# Minibinder mutations against Legionella 8-oxo-dGTP diphosphatase

The target was 8-oxo-dGTP diphosphatase from Legionella.

Target sequence: MNVAVAVIIDAEKRVLITRRPEQASYGGLWEFPGGKLELGESPVSALMREIKEEVGLDVIDCDFLGNVHYTYDQCEVNLLIYHVTHFTGHATCRESQMDLCWADLVSLPQFEFPAANMSIIHMIRQKLYSEEMA

Starting minibinder: QRRERARAFEERYAREQLPGDPFGQALMVNALMALPREQGNPDAARIPEPIKALMREFGLDPDEFLRRWRAYMAQ

Co-folded model of the target and the binder:
Amino acid sequence: MNVAVAVIIDAEKRVLITRRPEQASYGGLWEFPGGKLELGESPVSALMREIKEEVGLDVIDCDFLGNVHYTYDQCEVNLLIYHVTHFTGHATCRESQMDLCWADLVSLPQFEFPAANMSIIHMIRQKLYSEEMA
Amino acid sequence: QRRERARAFEERYAREQLPGDPFGQALMVNALMALPREQGNPDAARIPEPIKALMREFGLDPDEFLRRWRAYMAQ
């Protein structure tokens, strides 16, 4: 199962995260916006579609940041992580999300995320925080 | 309850193992709190490979953590 995941960072170095509905898997936890690839869909196409659907942003440019691979409930999951470098619009909860937040990069570890998403936060610190806006 | 006990142990572990790194401490606590051991028998808990890799990036031993955690949770 391939899932496109967006790391969306604004001009103030804040990262967009959304909060899962309480009734869903990992309800009430935070996550990065994104979703499963559809049949025949490229990862970037899935990213653009899901981000527009979930938070109403138009992704203009993104770079592949890395992947996180793991097995969950006997299903193999591959998170394809993209750094969104240019977008337009105003982020709002457009689906069933409970909330959204532009979180300071240094505050990300204080939010509750599913286990696999912790690797994404580490990836952001390692690849973007040390090279970003020096 | 069980989540709160696990969090207390993991916070202490992170503070002891990663002194002077509040970012790393918070990240490690969140990673360890999300382990699937809350979904089943604590003695059968396993650390997913992404979390093991994360722990090793911080110089931590996943097997040692799991031994300490199992002993604590069995109390």
């Amino acid at each position: 199962m391939n899932v496109a995941v967006a790391v969306i960072i604004d001009a103030e170095k804040r990262v967009l995260i959304t909060r899962r509905p309480e009734q869903a898997s990992y309800g009430g936890l935070w996550e990065f916006p994104g979703g499963k690839l559809e049949l025949g869909e490229s990862p970037v196409s899935a990213l653009m579609r899901e981000i527009k659907e979930e938070v109403g942003l138009d992704v203009i440019d993104c770079d592949f940041l890395g992947n996180v691979h793991y097995t969950y409930d006997q299903c193999e999951v591959n998170l394809l992580i993209y750094h969104v470098t240019h977008f337009t619009g105003h982020a709002t909860c457009r689906e069933s999300q409970m909330d959204l937040c532009w979180a300071d990069l240094v505050s990300l570890p204080q939010f509750e995320f599913p286990a696999a998403n912790m690797s994404i936060i580490h990836m952001i610190r390692q690849k973007l925080y040390s090279e970003e806006m020096a | 309850q069980r989540r709160e006990r696990a969090r207390a142990f993991e916070e202490r572990y992170a503070r002891e193992q990663l002194p002077g790194d509040p970012f790393g401490q918070a990240l490690m606590v969140n990673a360890l709190m999300a382990l699937p051991r809350e979904q089943g028998n604590p003695d059968a808990a396993r650390i997913p490979e992404p979390i093991k890799a994360l722990m090793r990036e911080f110089g931590l031993d996943p097997d040692e953590f799991l031994r300490r955690w199992r002993a604590y949770m069995a109390q």

All structures were computer models, and the effects on binding were predicted from them rather than measured.

## E57S

Binder E57, in helix 3, rested against target H122. E57S was predicted to leave binding about as strong, so the starting design remained the current lead. The serine formed a hydrogen bond to H122, which may have made up for the packing lost with the longer glutamate.

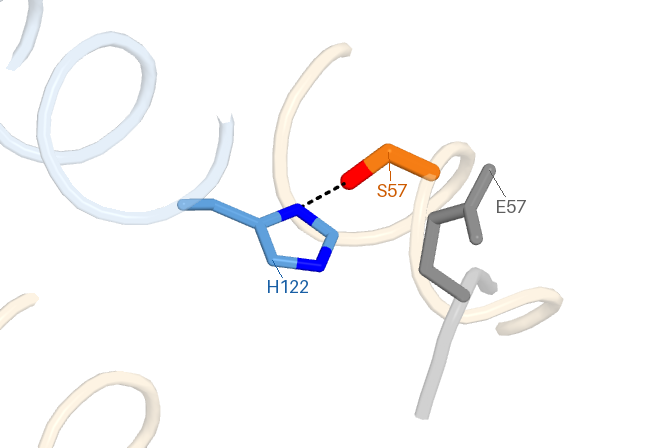
E57S beside target H122, with the old side chain in gray, the new one in orange and the target in blue. Dashes in these pictures mark polar contacts in a single prediction; the text follows the consensus of the predictions, so the two can differ.

## F23E and N30Q

In binder helix 2, F23 lay against target V106, P109, I121 and R125, while N30 hydrogen-bonded to the target backbone at P109 and F111 and touched M118. With F23E and N30Q in place, the design was predicted to underperform the current lead and was dropped. It could not be placed reliably on the target. A charge on a largely hydrophobic patch and a longer reach for the amide were both plausible costs, but they were not separated.

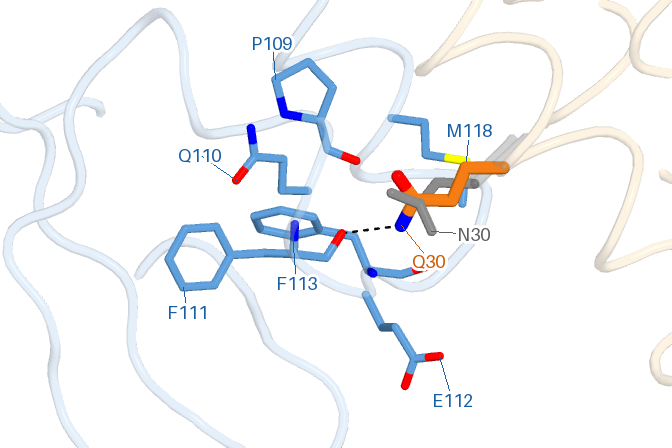
N30Q with target P109, Q110, F111, E112, F113 and M118.

## L27V and A34L

Also in binder helix 2, L27 contacted target P109, M118, I121 and H122, and A34 contacted target A115. The prediction suggested that the L27V/A34L variant may well bind less tightly than the current lead, and it was set aside. Its binding geometry was uncertain. Valine may have underfilled one site, or leucine may have crowded the other.

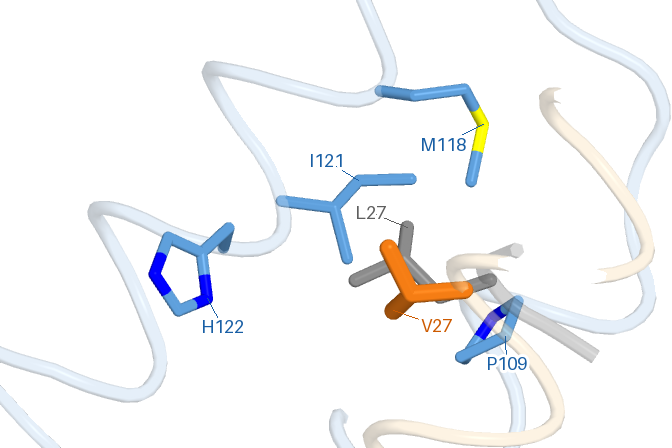
L27V with target P109, M118, I121 and H122.

## E10F

Binder E10, in helix 1, had no consistent contact with the target. E10F was computed to be affinity-enhancing, and this design became the current lead. The phenylalanine made no lasting contact either, so the contacts did not explain the gain. An indirect effect on the binder's own fold was one possibility.

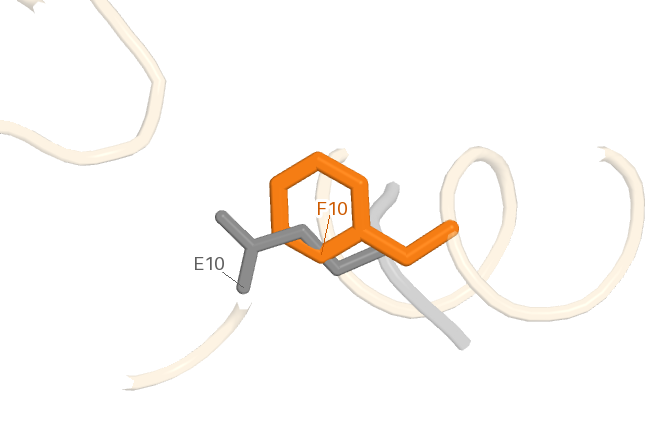
E10F, with no target residue near enough to be drawn.

## F23Q

In the current lead, binder F23 sat among target L105, V106, P109, I121, R125 and M133. The predicted verdict on F23Q was greatly reduced binding, and the mutation was discarded. No dependable bound arrangement emerged. This mostly nonpolar patch probably needed the broad hydrophobic ring, for which a polar amide was a poor substitute.

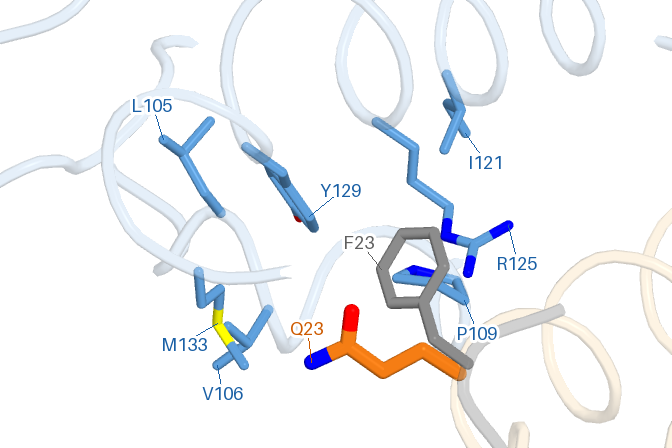
F23Q with target L105, V106, P109, I121, R125, Y129 and M133.

## I51K

Binder I51, in helix 3, leaned on target A115. The I51K substitution reduced predicted affinity and was not kept. The model gave no trustworthy placement for the binder. Lysine likely brought a charge into a spot where the target's alanine offered nothing to pair with it.

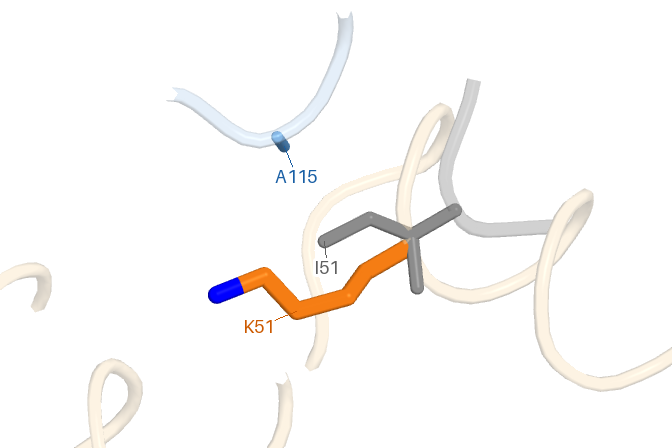
I51K next to target A115.

## F23E and E49A

Binder F23 covered the target patch around V106, P109 and I121, whereas binder E49, in helix 3, only grazed target Y70. F23E and E49A together left a far weaker predicted binder, so the current lead stood. The bound position was unresolved. A penalty for replacing the ring with a polar group would agree with F23Q, although a contribution from E49A could not be excluded.

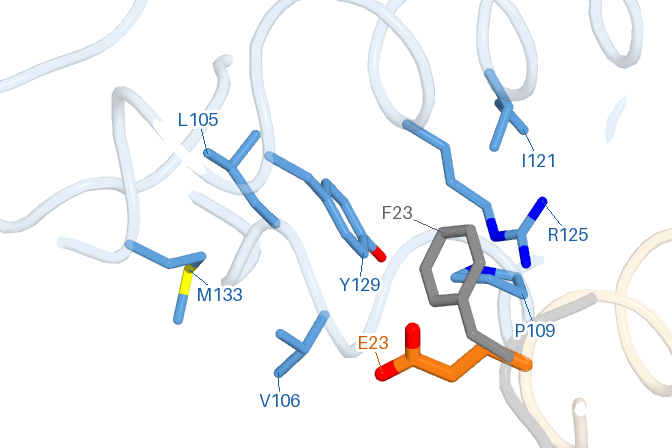
F23E with target L105, V106, P109, I121, R125, Y129 and M133.

## D21Q

D21, in a binder loop, formed a salt bridge with target R125. With D21Q in place, the design roughly matched the current lead in predicted binding and was not adopted. The glutamine had no stable target partner, while binder R37 gained a salt bridge to target E112. Either the new ion pair compensated or the original one contributed little.

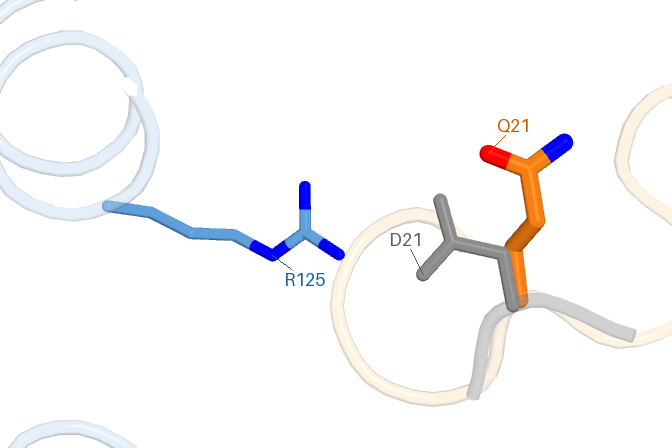
D21Q beside target R125.

## P48V and E57S

In binder helix 3, P48 had no persistent target contact, and E57 both touched and hydrogen-bonded to target H122. By prediction, the P48V/E57S variant may well bind far more tightly than the current lead, which it replaced. Both mutations were carried forward with E10F.

V48 also lacked a regular partner, and S57 made a backbone hydrogen bond with H122. Binder R46 now packed against target Y72, and binder E49 against target Y70 and T71. Binder L27, I51 and L54 lost their packing with target M118, A115 and H122, respectively. Removing the proline may have let helix 3 settle toward the target strand. E57S alone had been neutral in the starting design, but P48V was never tried alone, so the credit belonged to the pair.

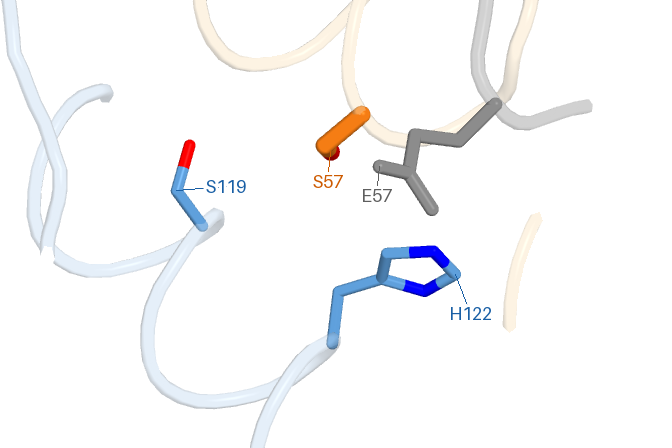
E57S with target S119 and H122.

## R46F and I51G

In binder helix 3, R46 lay against target Y72, and I51 now only brushed target A115. R46F with I51G was computed to be strongly affinity-reducing and was rejected.

Neither new residue held a target contact, and the binder shifted position. Binder E49 lost target Y70, T71 and Y72, while binder A31 and L35 met target A115 and binder E38 met target Y26. Glycine may have loosened the helix, or phenylalanine may have been unable to reproduce the flexible reach of arginine.

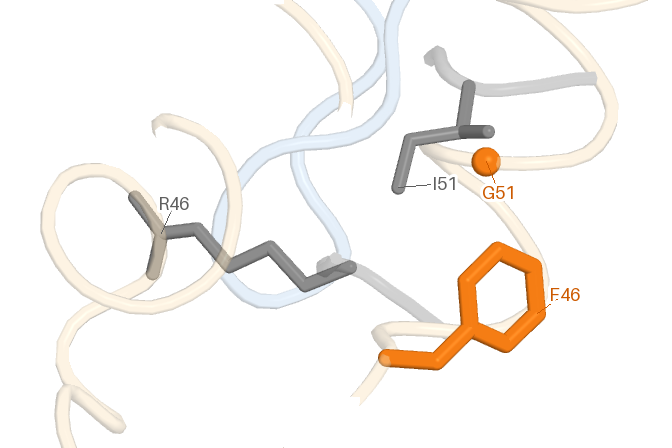
R46F and I51G, with the old binder overlaid on the new pose and no target residue near enough to be drawn.

## A31R

Binder A31, in helix 2, made only glancing contact with target A115 and M118. The modelled verdict on A31R was sharply reduced binding, and alanine was retained. The complex could not be modelled with confidence. The alanine's light contact probably reflected a narrow, nonpolar gap with no room for a long, charged side chain.

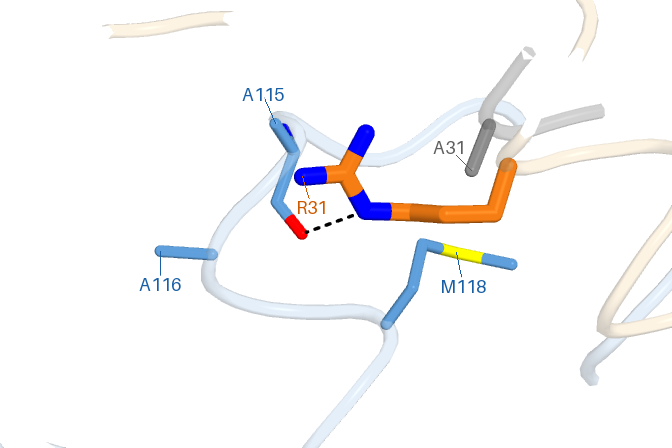
A31R with target A115, A116 and M118.

## A53N

Binder A53, in helix 3, sat just within reach of target H69, Y70 and S119. The A53N substitution was about neutral for predicted affinity and was not carried forward. Asparagine hydrogen-bonded to the H69 backbone and binder L27 regained target M118, but binder E49 lost its packing against target Y70, T71 and Y72. The gains and losses may have cancelled.

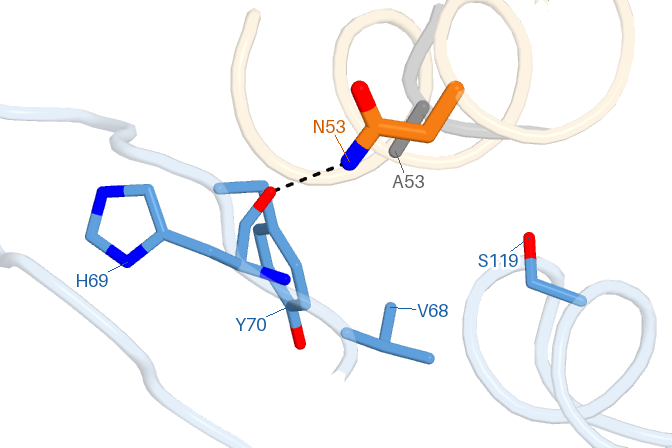
A53N with target V68, H69, Y70 and S119.

## E49I

Binder E49 lay across the target strand at Y70, T71 and Y72. E49I gave a stronger predicted binder, which became the current lead. Isoleucine kept both tyrosine contacts but not the one with T71. Elsewhere, binder R37 gained a salt bridge to target E112, and binder L54 lost contact with target S119. A hydrophobic side chain probably suited the aromatic rings better than a carboxylate did.

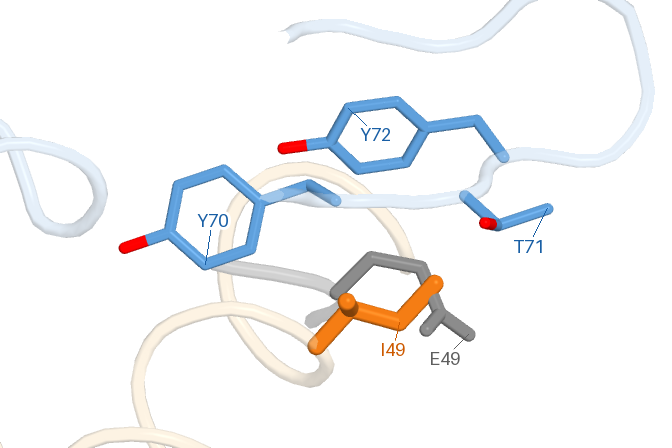
E49I with target Y70, T71 and Y72.

## P50Q

Binder P50, in helix 3, nestled among target Y70, A115 and A116. With P50Q in place, the design fell far below the current lead in predicted binding and was dropped.

Glutamine kept those contacts and added a hydrogen bond to Y70. Binder F23, N30 and R46 also picked up target M133, M118 and Y26, respectively. However, binder L27 came away from target P109, and binder S57 lost its hydrogen bond to target H122. Fitting the glutamine may have disturbed the seating of both helices, at a cost the added contacts did not repay.

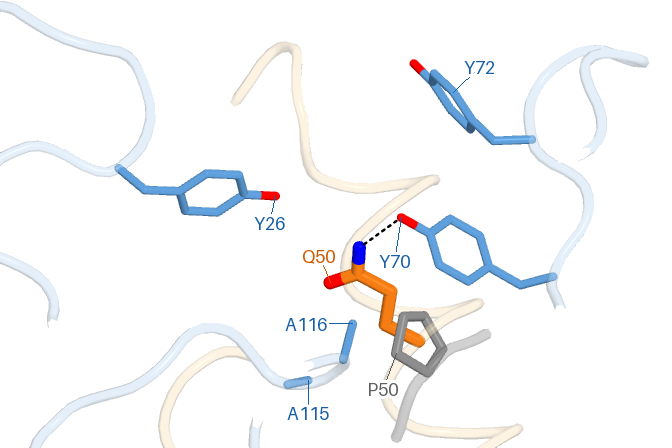
P50Q with target Y26, Y70, Y72, A115 and A116.

## P50I

P50I put a branched hydrophobic residue in place of the same binder proline, next to target Y70, A115 and A116. Taken alone, this variant may well bind far less tightly than the current lead, according to the prediction, and it was discarded. Isoleucine retained the local contacts, yet binder L27 again lost target P109 and binder S57 its bond to target H122. The shared losses suggested a problem of shape more than polarity.

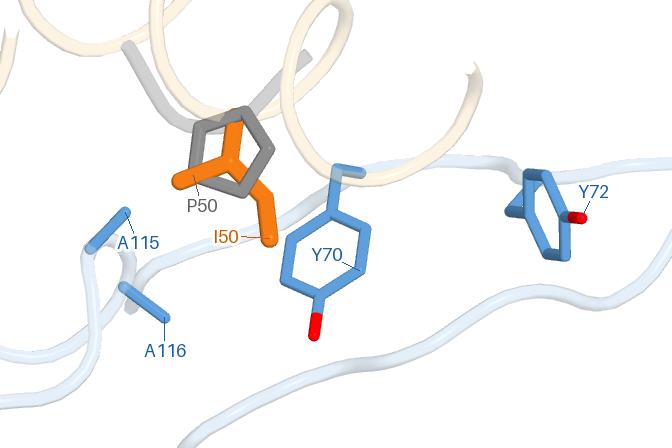
P50I with target Y70, Y72, A115 and A116.

## P50Y

P50Y placed an aromatic ring where the binder proline met target Y70, A115 and A116. It was computed to be roughly affinity-neutral, and the current lead kept its proline.

Tyrosine preserved those contacts and also packed against and hydrogen-bonded to target Y72, while binder R37 lost its salt bridge to target E112. The binder L27 and S57 contacts lost with glutamine and isoleucine survived. Size alone therefore did not seem to be the limit, and a flat ring may have fitted beside the target tyrosines without unseating the binder.

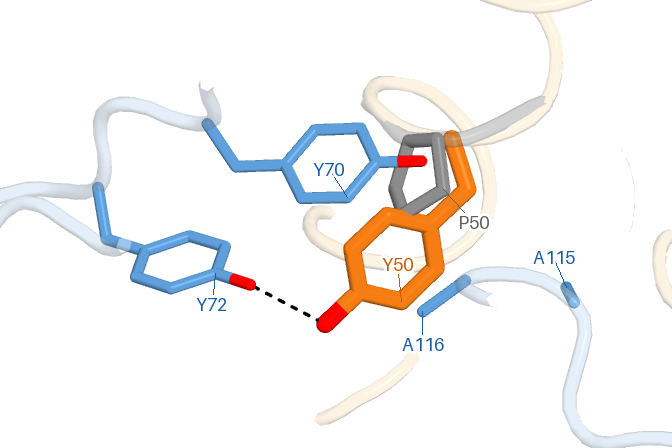
P50Y with target Y70, Y72, A115 and A116.

## N30R

Binder N30 hydrogen-bonded to the target backbone at P109 and F111. The predicted verdict on N30R was essentially unchanged binding, so it was not adopted. Arginine bonded to the backbone of target P109 and Q110 and touched M118. Binder I51 and L54 gained contacts with target A115 and S119, respectively, but binder R37 lost its salt bridge to target E112. This target loop apparently accepted another hydrogen-bond donor without net benefit.

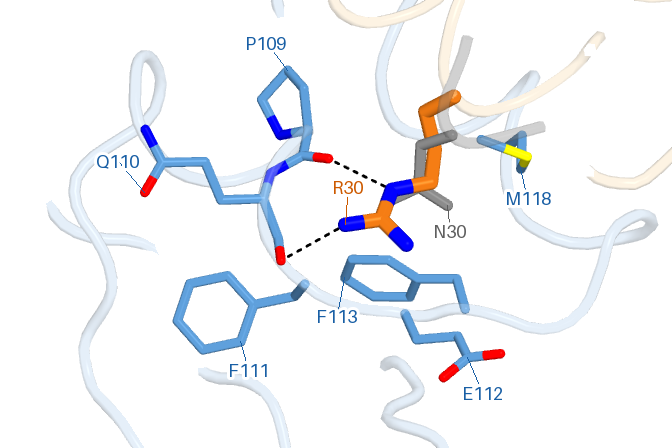
N30R with target P109, Q110, F111, E112, F113 and M118.

## A45I

Binder A45, in helix 3, skimmed target Y72. The A45I substitution greatly reduced predicted affinity and was rejected. Isoleucine packed against Y72 and binder F23 gained target M133, so the contacts did not account for the drop. A β-branched residue may have strained this part of the helix.

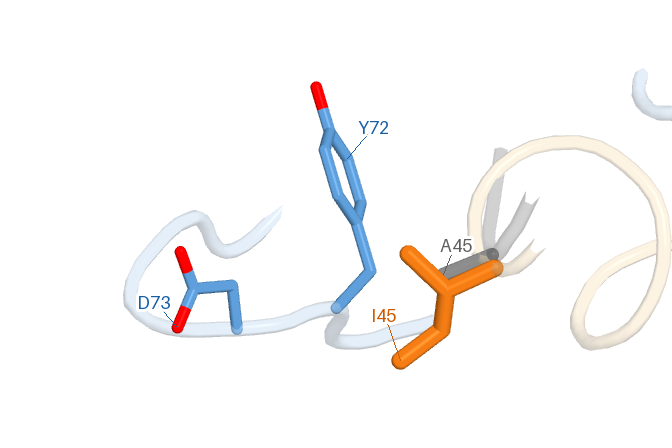
A45I with target Y72 and D73.

## The resulting design: E10F, P48V, E49I and E57S

The best design overall carried E10F, P48V, E49I and E57S. Its predicted binding was far better than that of the starting design, and its interface was modelled with confidence.

Final sequence: QRRERARAFFERYAREQLPGDPFGQALMVNALMALPREQGNPDAARIVIPIKALMRSFGLDPDEFLRRWRAYMAQ

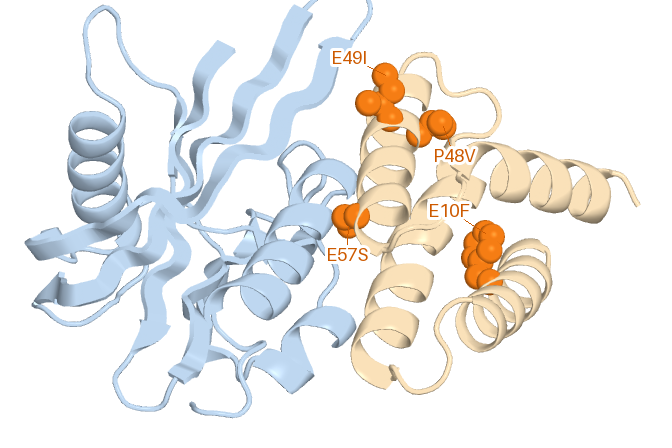
The whole final complex, with the target in pale blue, the binder in pale orange and the side chains that differ from the start as orange spheres.

## What the predictions favored

On binder helix 2, the predictions favored large hydrophobic residues: F23 against target L105, V106, P109, I121 and R125, and L27 against target P109, M118, I121 and H122. Binder position 30 suited a donor to the target loop backbone, either asparagine or arginine, and position 31 suited a small residue beside target M118. The salt bridges from binder D21 and R37 to target R125 and E112 appeared less important, since each was lost in a design of similar predicted strength.

On binder helix 3, they favored hydrophobic I49 against target Y70 and Y72, with binder R46 alongside. Proline or tyrosine fitted at binder position 50, next to target Y70, A115 and A116. Binder L54 covered target M118, and binder S57 and F58 engaged target H122. Binder F10 helped without a direct contact, and V48 was favored in combination with S57.

The binder changes to avoid were polar residues at 23, arginine at 31, lysine at 51, glutamine or isoleucine at 50, isoleucine at 45, and the pairs L27V/A34L and R46F/I51G. Extra contacts alone were a poor guide, and the predictions favored nonpolar side chains that fitted their sites while leaving both helices seated.